# Changing an antibody Fv against a copper-exporting ATPase

The target is a sequence from a copper-exporting ATPase of Granulibacter bethesdensis, possibly a single domain of the protein.

Target sequence: MTPTTILAIKGMTCEGCVNAVRRILLAVPGVSDASVTLGRAEISGGETARLMEAVRDAGFGAEILATE

Starting Fv: VH: EVKLVESGGGLVQPGGSLKLSCAASGITFSSSYMSWVRQTPEKRLEWVAYISGRSSITYYPDTVKGRFTISRDNAKNSLYLQMSSLRSEDTAMYYCARESFGGGDPLHMDVWGAGTTVTVSS VL: DIQMTQSPSSLSASLGGKVTITCKASQDISNFVAWYQHKPGKGPRLLIQYASTLKPDIPSRFTGSGSGRDYSFSISNLEPEDIAIYYCLQEYRHLTFGGGTQLEIK

Computed backbone of the complex, before any changes:
Amino acid sequence: MTPTTILAIKGMTCEGCVNAVRRILLAVPGVSDASVTLGRAEISGGETARLMEAVRDAGFGAEILATE
Amino acid sequence: EVKLVESGGGLVQPGGSLKLSCAASGITFSSSYMSWVRQTPEKRLEWVAYISGRSSITYYPDTVKGRFTISRDNAKNSLYLQMSSLRSEDTAMYYCARESFGGGDPLHMDVWGAGTTVTVSS
Amino acid sequence: DIQMTQSPSSLSASLGGKVTITCKASQDISNFVAWYQHKPGKGPRLLIQYASTLKPDIPSRFTGSGSGRDYSFSISNLEPEDIAIYYCLQEYRHLTFGGGTQLEIK
């Protein structure tokens, strides 16, 4: 089973930022997929702390909503 | 005016190493994502490395993973590509590019340098 | 990995004419396509982002369109300075360029 992390992403106020966040998350080691919508991401794989740091490095806020 | 200048290209033998540099001016370098992209002699463009503004993310396609290392020195406004175990297929013009992010725009490579040539030959 | 199949590989057209270049992605990329112009001695120049959004200072004779897997780029009213290689780039999952199209003007 691949763990799933759901993040709330703060500061993502433009439609164009969705793909930027998806690309950033897909670059984290161990991530197999990322589904991003305004204010929210669902990520398969990767270490949660690194997912959060990647989003914050891009200038957004990140908060864990769930892990499975 | 935003300007990127690559340097460090040259001739190297297969199996050799080379370090490329990219000096940036006229931008807020520490917040910019940076990439290295190469153009082969066949005129194909290939993305080869990516680094986030604070270096928390680096990423490489399988063709160079384990052989190339992207890094940056934000105090010097400089981007680097350390290349090792070089192969003939690594022969290319190497460009650094800034990925712009902000103002509702998606992340794109909007500013490029003029390139530095790497030739891997016996 | 997402593949971008760009056609044609080369093209010849007359001044004042119109050309169209296509890129087909191996999967749906939701309009995350950019188009670049590349001239010798310079770095590539971004013309169009998000399939159809023209960058500031790029003439309106450059256009982009498409959706899903199928994308097109056109130059109308061709000028001598349009001689270049043109590339599509998918930005949906990592970064993949199309094979390029060399434009000549006769």

The site spans two helical stretches of the target, E15 to A27 and R50 to A58, along with strand residues S32 and D33 and loop residues V28 and F60. Antibody residues are marked VH or VL and numbered sequentially along each chain. All structures and outcomes here are computed, not measured. Each mutant is made from and compared with the parent sequence, the best design up to that point.

## VH Y50->F/E99->K

VH Y50 grazes target R23, I24 and A27, while VH E99 forms a salt bridge with target R23. The mutant behaves in the model as a severely compromised binder. No reliable pose emerges. Lysine would put a positive charge against an arginine, a likelier cause than the lost tyrosine hydroxyl.

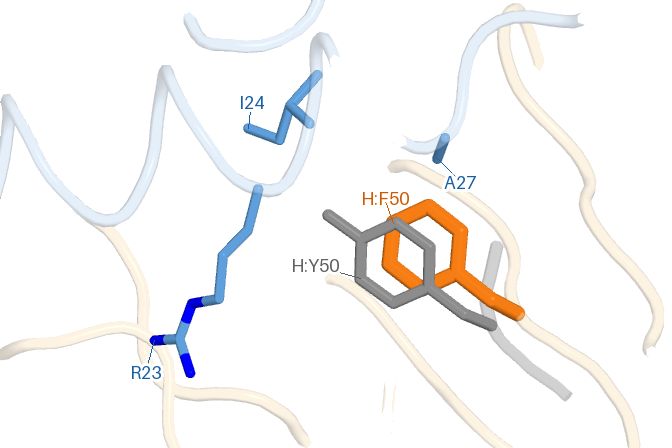
VH Y50->F beside target R23, I24 and A27, with the old side chain gray, the new one orange and target residues blue. Dashes in these pictures mark polar contacts in a single prediction; the text counts only contacts that most of the models share.

## VH Y33->W/R54->H

VH Y33 rests on target I24 and A58 and hydrogen-bonds to the A58 backbone. VH R54 bonds to the target R56 backbone and contacts D57. The pair is a probable impairment. VH W33 retains only I24, and VH H54 only D57. New contacts from VH Y50 to target A27 and VL Y50 to target E15 apparently cannot offset the lost hydrogen bonds.

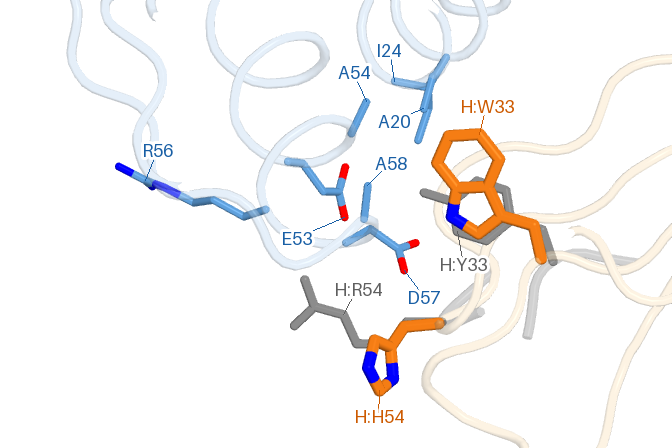
VH Y33->W/R54->H near target I24, R56, D57 and A58.

## VL R93->H/L95->F

VL R93 lies against target L26, bonds to the S32 backbone and forms a salt bridge with D33. VL L95 touches target R23. Carrying these changes, the modelled complex appears less stable than the parent's. VL F95 still meets R23, but the shorter, mostly neutral VL H93 only brushes target R22 and L26. Losing the links to the strand probably explains the decline.

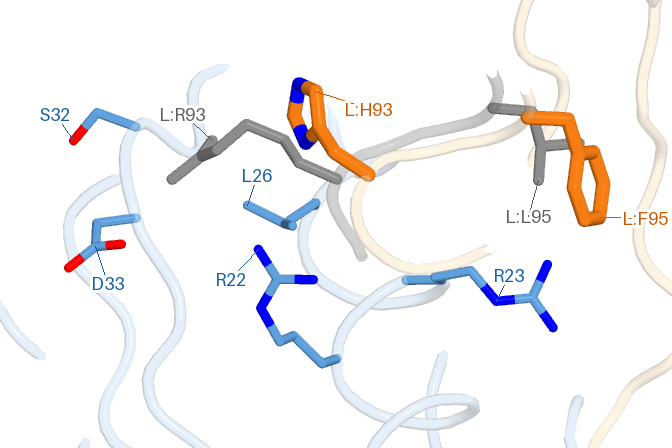
VL R93->H/L95->F near target R23, L26, S32 and D33.

## VH S52->K/Y59->D

VH S52 hydrogen-bonds to target D57, and VH Y59 covers target A27. With both changes, predicted binding weakens sharply. The model cannot place the antibody with confidence. Lysine might complement D57, but both new charges would sit near nonpolar target residues, where shedding water could be costly.

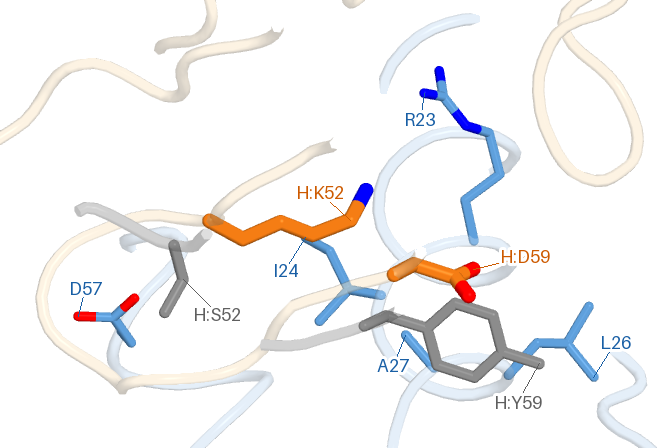
VH S52->K/Y59->D near target I24, A27 and D57.

## VH S55->D/VL E91->W

VH S55 lies at the edge of target D57, and the VL E91 backbone bonds to target N19. This mutant is predicted to be a much poorer binder. Its pose is unresolved. Repulsion between the aspartates and crowding by tryptophan are both plausible causes.

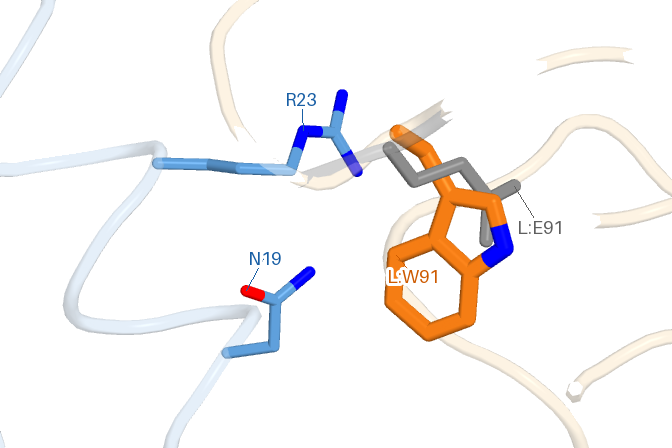
VL E91->W laid onto the parent's pose near target N19 and R23.

## VL R93->I/L95->Y

VL R93 reaches target L26, S32 and D33, while VL L95 meets target R23. The probable effect is impaired binding. VL Y95 adds a hydrogen bond to R23, but VL I93 merely skims target R22. The lost salt bridge is again suspect, although both mutants of this pair also put a ring at VL 95.

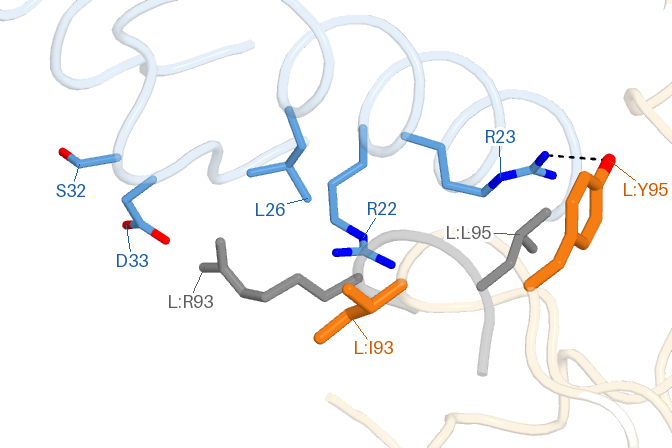
VL R93->I/L95->Y near target R22, R23, L26 and D33.

## VH R54->Y/VL F32->S

VH R54 contacts target D57 and the R56 backbone, and VL F32 leans on target N19. The computed complex appears about as stable as the parent's. VH Y54 loses the R56 bond but keeps the one from its backbone to D57, while VL S32 hydrogen-bonds to N19. The arginine side chain seems dispensable, and the parent is retained.

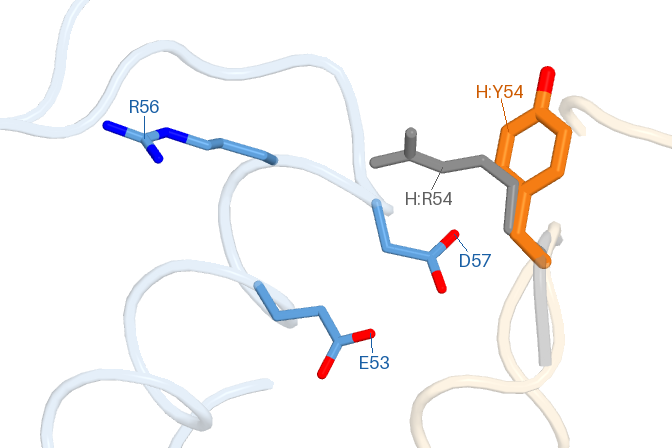
VH R54->Y near target E53, R56 and D57.

## VH S52->L/VL F32->T

VH S52 bonds to target D57, and VL F32 rests against target N19. With these changes, predicted binding improves. VH L52 now packs against target I24 and VH Y50 settles on target A27, while VL T32 hardly reaches N19. Added nonpolar burial plausibly outweighs the hydrogen bonds lost from VH 52, 53 and 54, though neither change is tested alone. This mutant becomes the parent sequence.

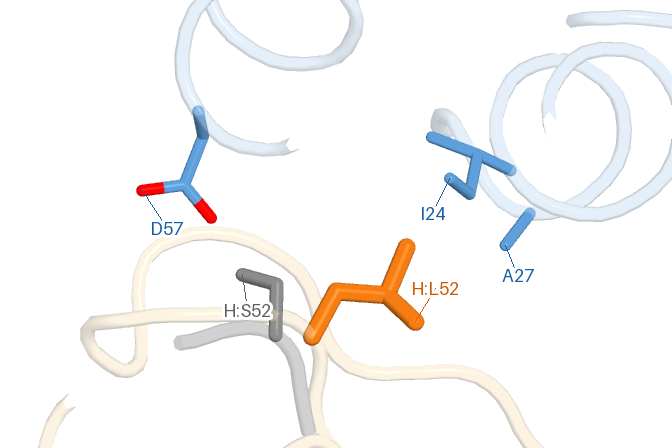
VH S52->L near target I24, A27 and D57.

## VL T32->L/Y92->Q

VL T32 grazes target N19, and VL Y92 lies against target R22. The mutant behaves in the model as a badly compromised binder. Yet VL L32 packs on N19 and VL Q92 hydrogen-bonds to R22, so the contacts offer no clear explanation. An aromatic face may suit the arginine better than exposed hydrogen bonds do.

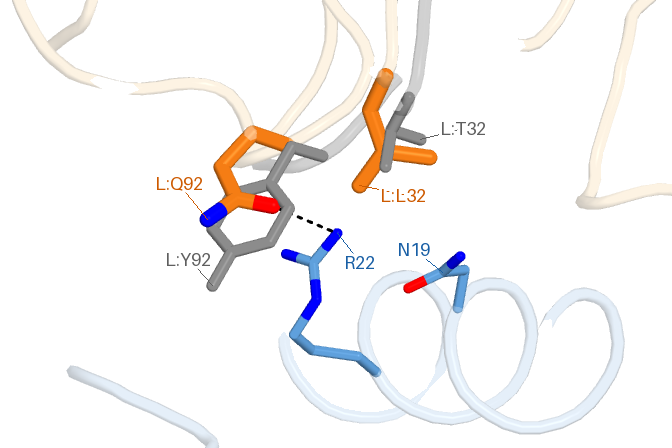
VL T32->L/Y92->Q near target N19 and R22.

## VL Y92->L/R93->G

VL Y92 contacts target R22, and VL R93 spans target L26, S32 and D33. The pair is a probable large impairment. No dependable pose is found. Removing the ring and the salt bridge together, and adding a flexible glycine, may leave CDR-L3 poorly anchored.

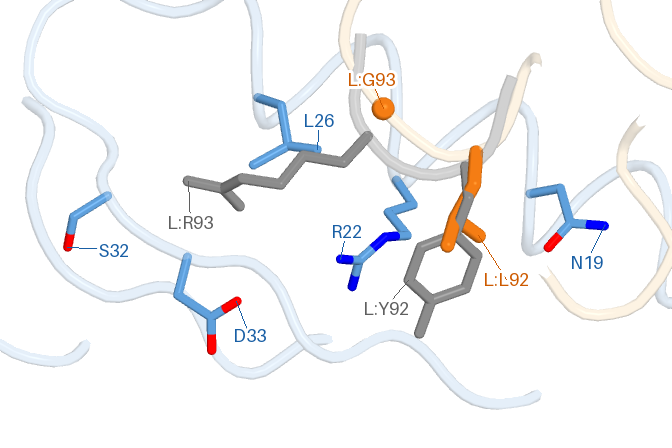
VL Y92->L/R93->G near target R22, L26, S32 and D33.

## VH D105->G/L107->V

VH D105 brushes target G16, while VH L107 packs against target A20 and R23. Carrying both changes, the modelled complex appears far less stable. The shorter VH V107 retains only A20, VH G105 makes only glancing contacts, and VH P106 leaves G16. CDR-H3 seems to loosen its hold on this helix.

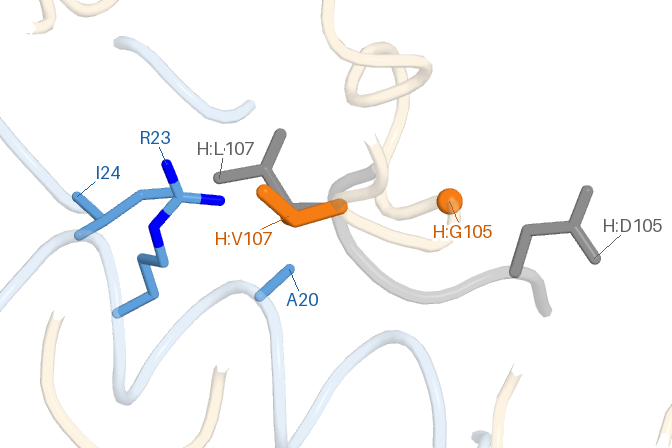
VH D105->G/L107->V near target A20, R23 and I24.

## VH G53->D/E99->R

VH G53 just meets target D57, and VH E99 pairs with target R23. With these changes, predicted binding falls steeply. The pose cannot be defined. Each change would bring like charges together, so either could be responsible.

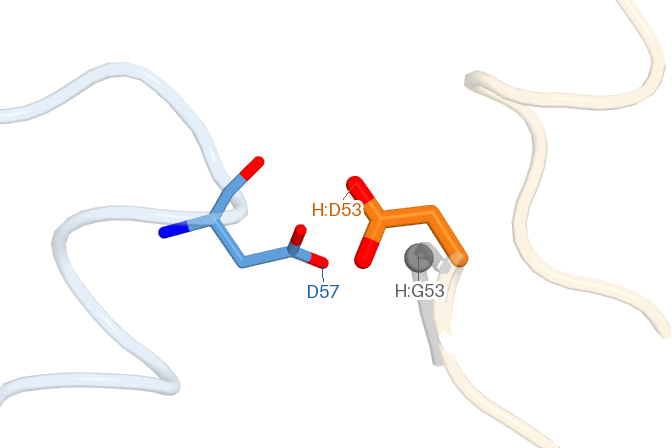
VH G53->D laid onto the parent's pose near target D57.

## VH F101->V

VH F101 touches target A20 and F60. The mutant is predicted to be a weaker binder. VH V101 contacts target A58 instead. Valine is probably too small to fill this nonpolar space between the helices.

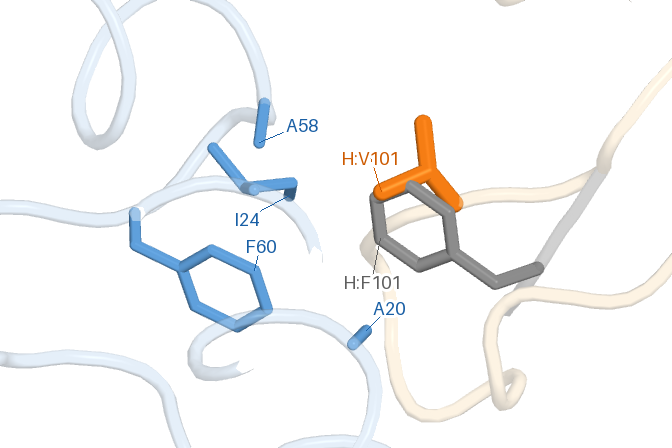
VH F101->V near target A20, I24, A58 and F60.

## VH Y50->W

VH Y50 rests on target A27. The change is a probable improvement. VH W50 covers target R23, I24 and A27, and both VH Y33 and the VH G53 backbone gain hydrogen bonds to target D57. The broader ring likely fits the helix surface better, despite a lost salt bridge between VH R54 and D57. The gain belongs to this single change, which enters the parent sequence.

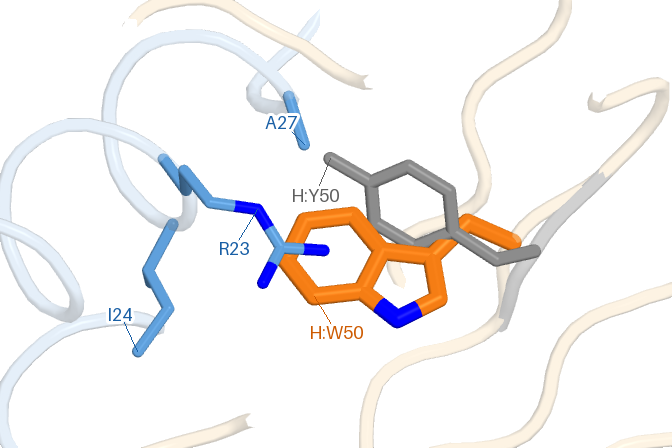
VH Y50->W beside target R23, I24 and A27.

## VH H108->T

VH H108 has no steady contact with the target. Carrying threonine, the computed complex appears about as stable as before. VH T108 also stays clear of the target, which probably explains the tolerance. The change is not kept.

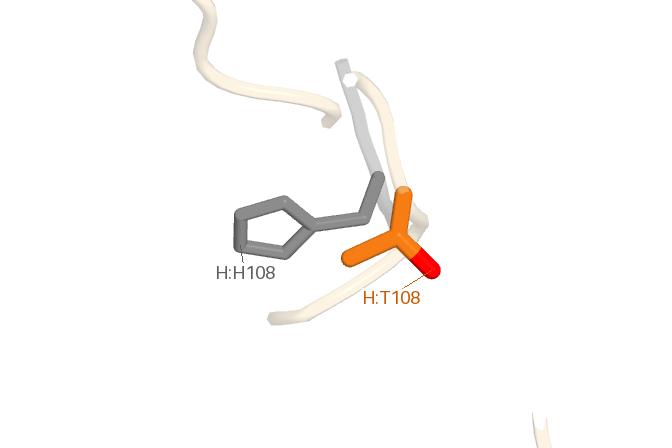
VH H108->T, with no target residue close enough to draw.

## VL T32->F/Y50->R

In the current parent, VL T32 packs against target N19, and VL Y50 skims target E15. With these changes, predicted binding improves. The restored VL F32 covers target G16 and N19, while VL R50 only brushes E15 and G16. The ring may add useful packing and the arginine may be attracted to E15, although no salt bridge appears. Both changes are carried forward, their contributions unseparated.

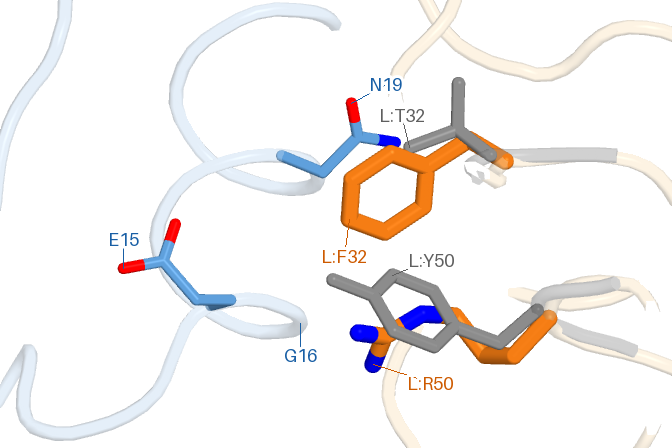
VL T32->F/Y50->R near target E15, G16 and N19.

## VH L52->I/F101->L

VH L52 now lies against target A54 and D57, and VH F101 against target A58. The mutant behaves in the model as a binder roughly equivalent to the parent. VH I52 shifts to target I24 and VH L101 keeps A58, though some nearby hydrogen bonds disappear. Sizeable nonpolar side chains seem adequate at both positions. The parent stands.

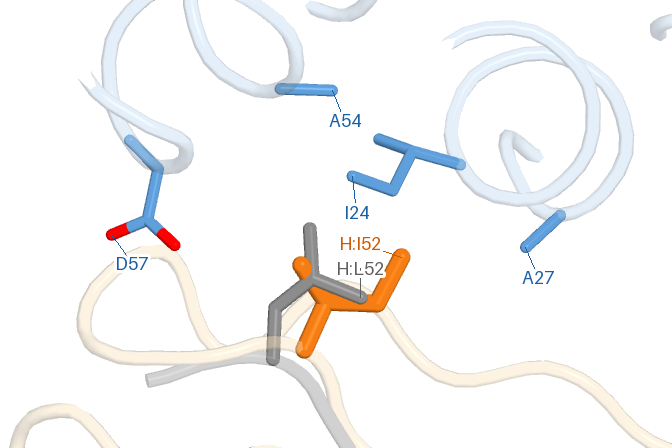
VH L52->I near target I24, A27, A54 and D57.

## VH Y59->F/VL H94->L

VH Y59 touches target A27, and VL H94 touches target L26. The pair is a probable impairment. The pose shifts, with VH F59 on target A27 and V28 and VL L94 moving to A27. VH Y33 and G53 lose their hydrogen bonds to target D57, which may cost more than the new packing supplies.

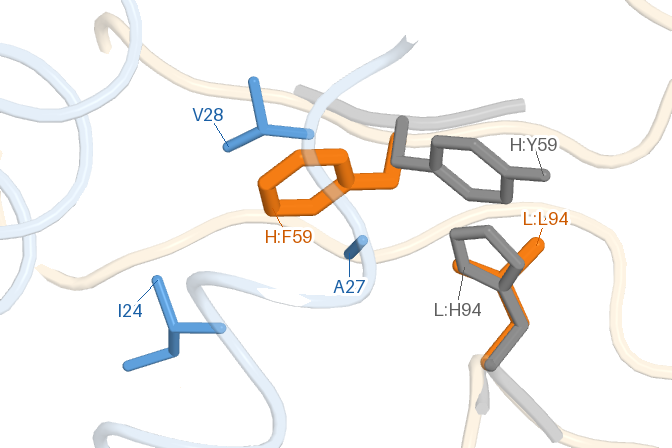
VH Y59->F/VL H94->L near target I24, A27 and V28, with the parent laid onto the new pose.

## The resulting design

The best design carries VH Y50->W/S52->L and VL Y50->R, with VL F32 back at its original identity. It is predicted to bind far better than the starting Fv, through a confidently modelled interface.

Final Fv: VH: EVKLVESGGGLVQPGGSLKLSCAASGITFSSSYMSWVRQTPEKRLEWVAWILGRSSITYYPDTVKGRFTISRDNAKNSLYLQMSSLRSEDTAMYYCARESFGGGDPLHMDVWGAGTTVTVSS VL: DIQMTQSPSSLSASLGGKVTITCKASQDISNFVAWYQHKPGKGPRLLIQRASTLKPDIPSRFTGSGSGRDYSFSISNLEPEDIAIYYCLQEYRHLTFGGGTQLEIK

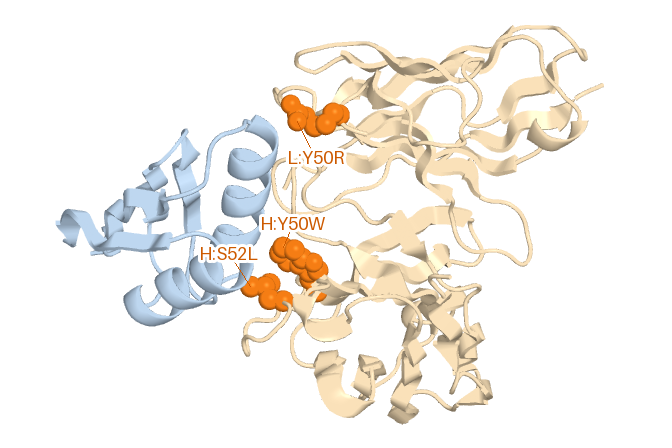
The whole final complex, with the target pale blue, the antibody pale orange and side chains that differ from the start as orange spheres.

## What this target wants from a binder

The predictions favor broad nonpolar coverage of the helices: tryptophan at VH 50 over target R23, I24 and A27, leucine or isoleucine at VH 52, and phenylalanine or leucine at VH 101. They also favor keeping VH L107 against target A20, and the rings of VL F32 and Y92 against target N19 and R22.

Around this packing, the favored polar contacts are salt bridges from VH E99 to target R23 and VL R93 to target D33, plus hydrogen bonds from VH Y33 and the CDR-H2 backbone to target D57. VH 54 and 108 appear more tolerant.

The predictions disfavor positive charge facing target R23, negative charge beside target D57, charges at VH 52 and 59 together, and valine at VH 101 or 107. Most of these preferences rest on paired changes, so the firmest concern the size of the side chains at VH 50 and 101.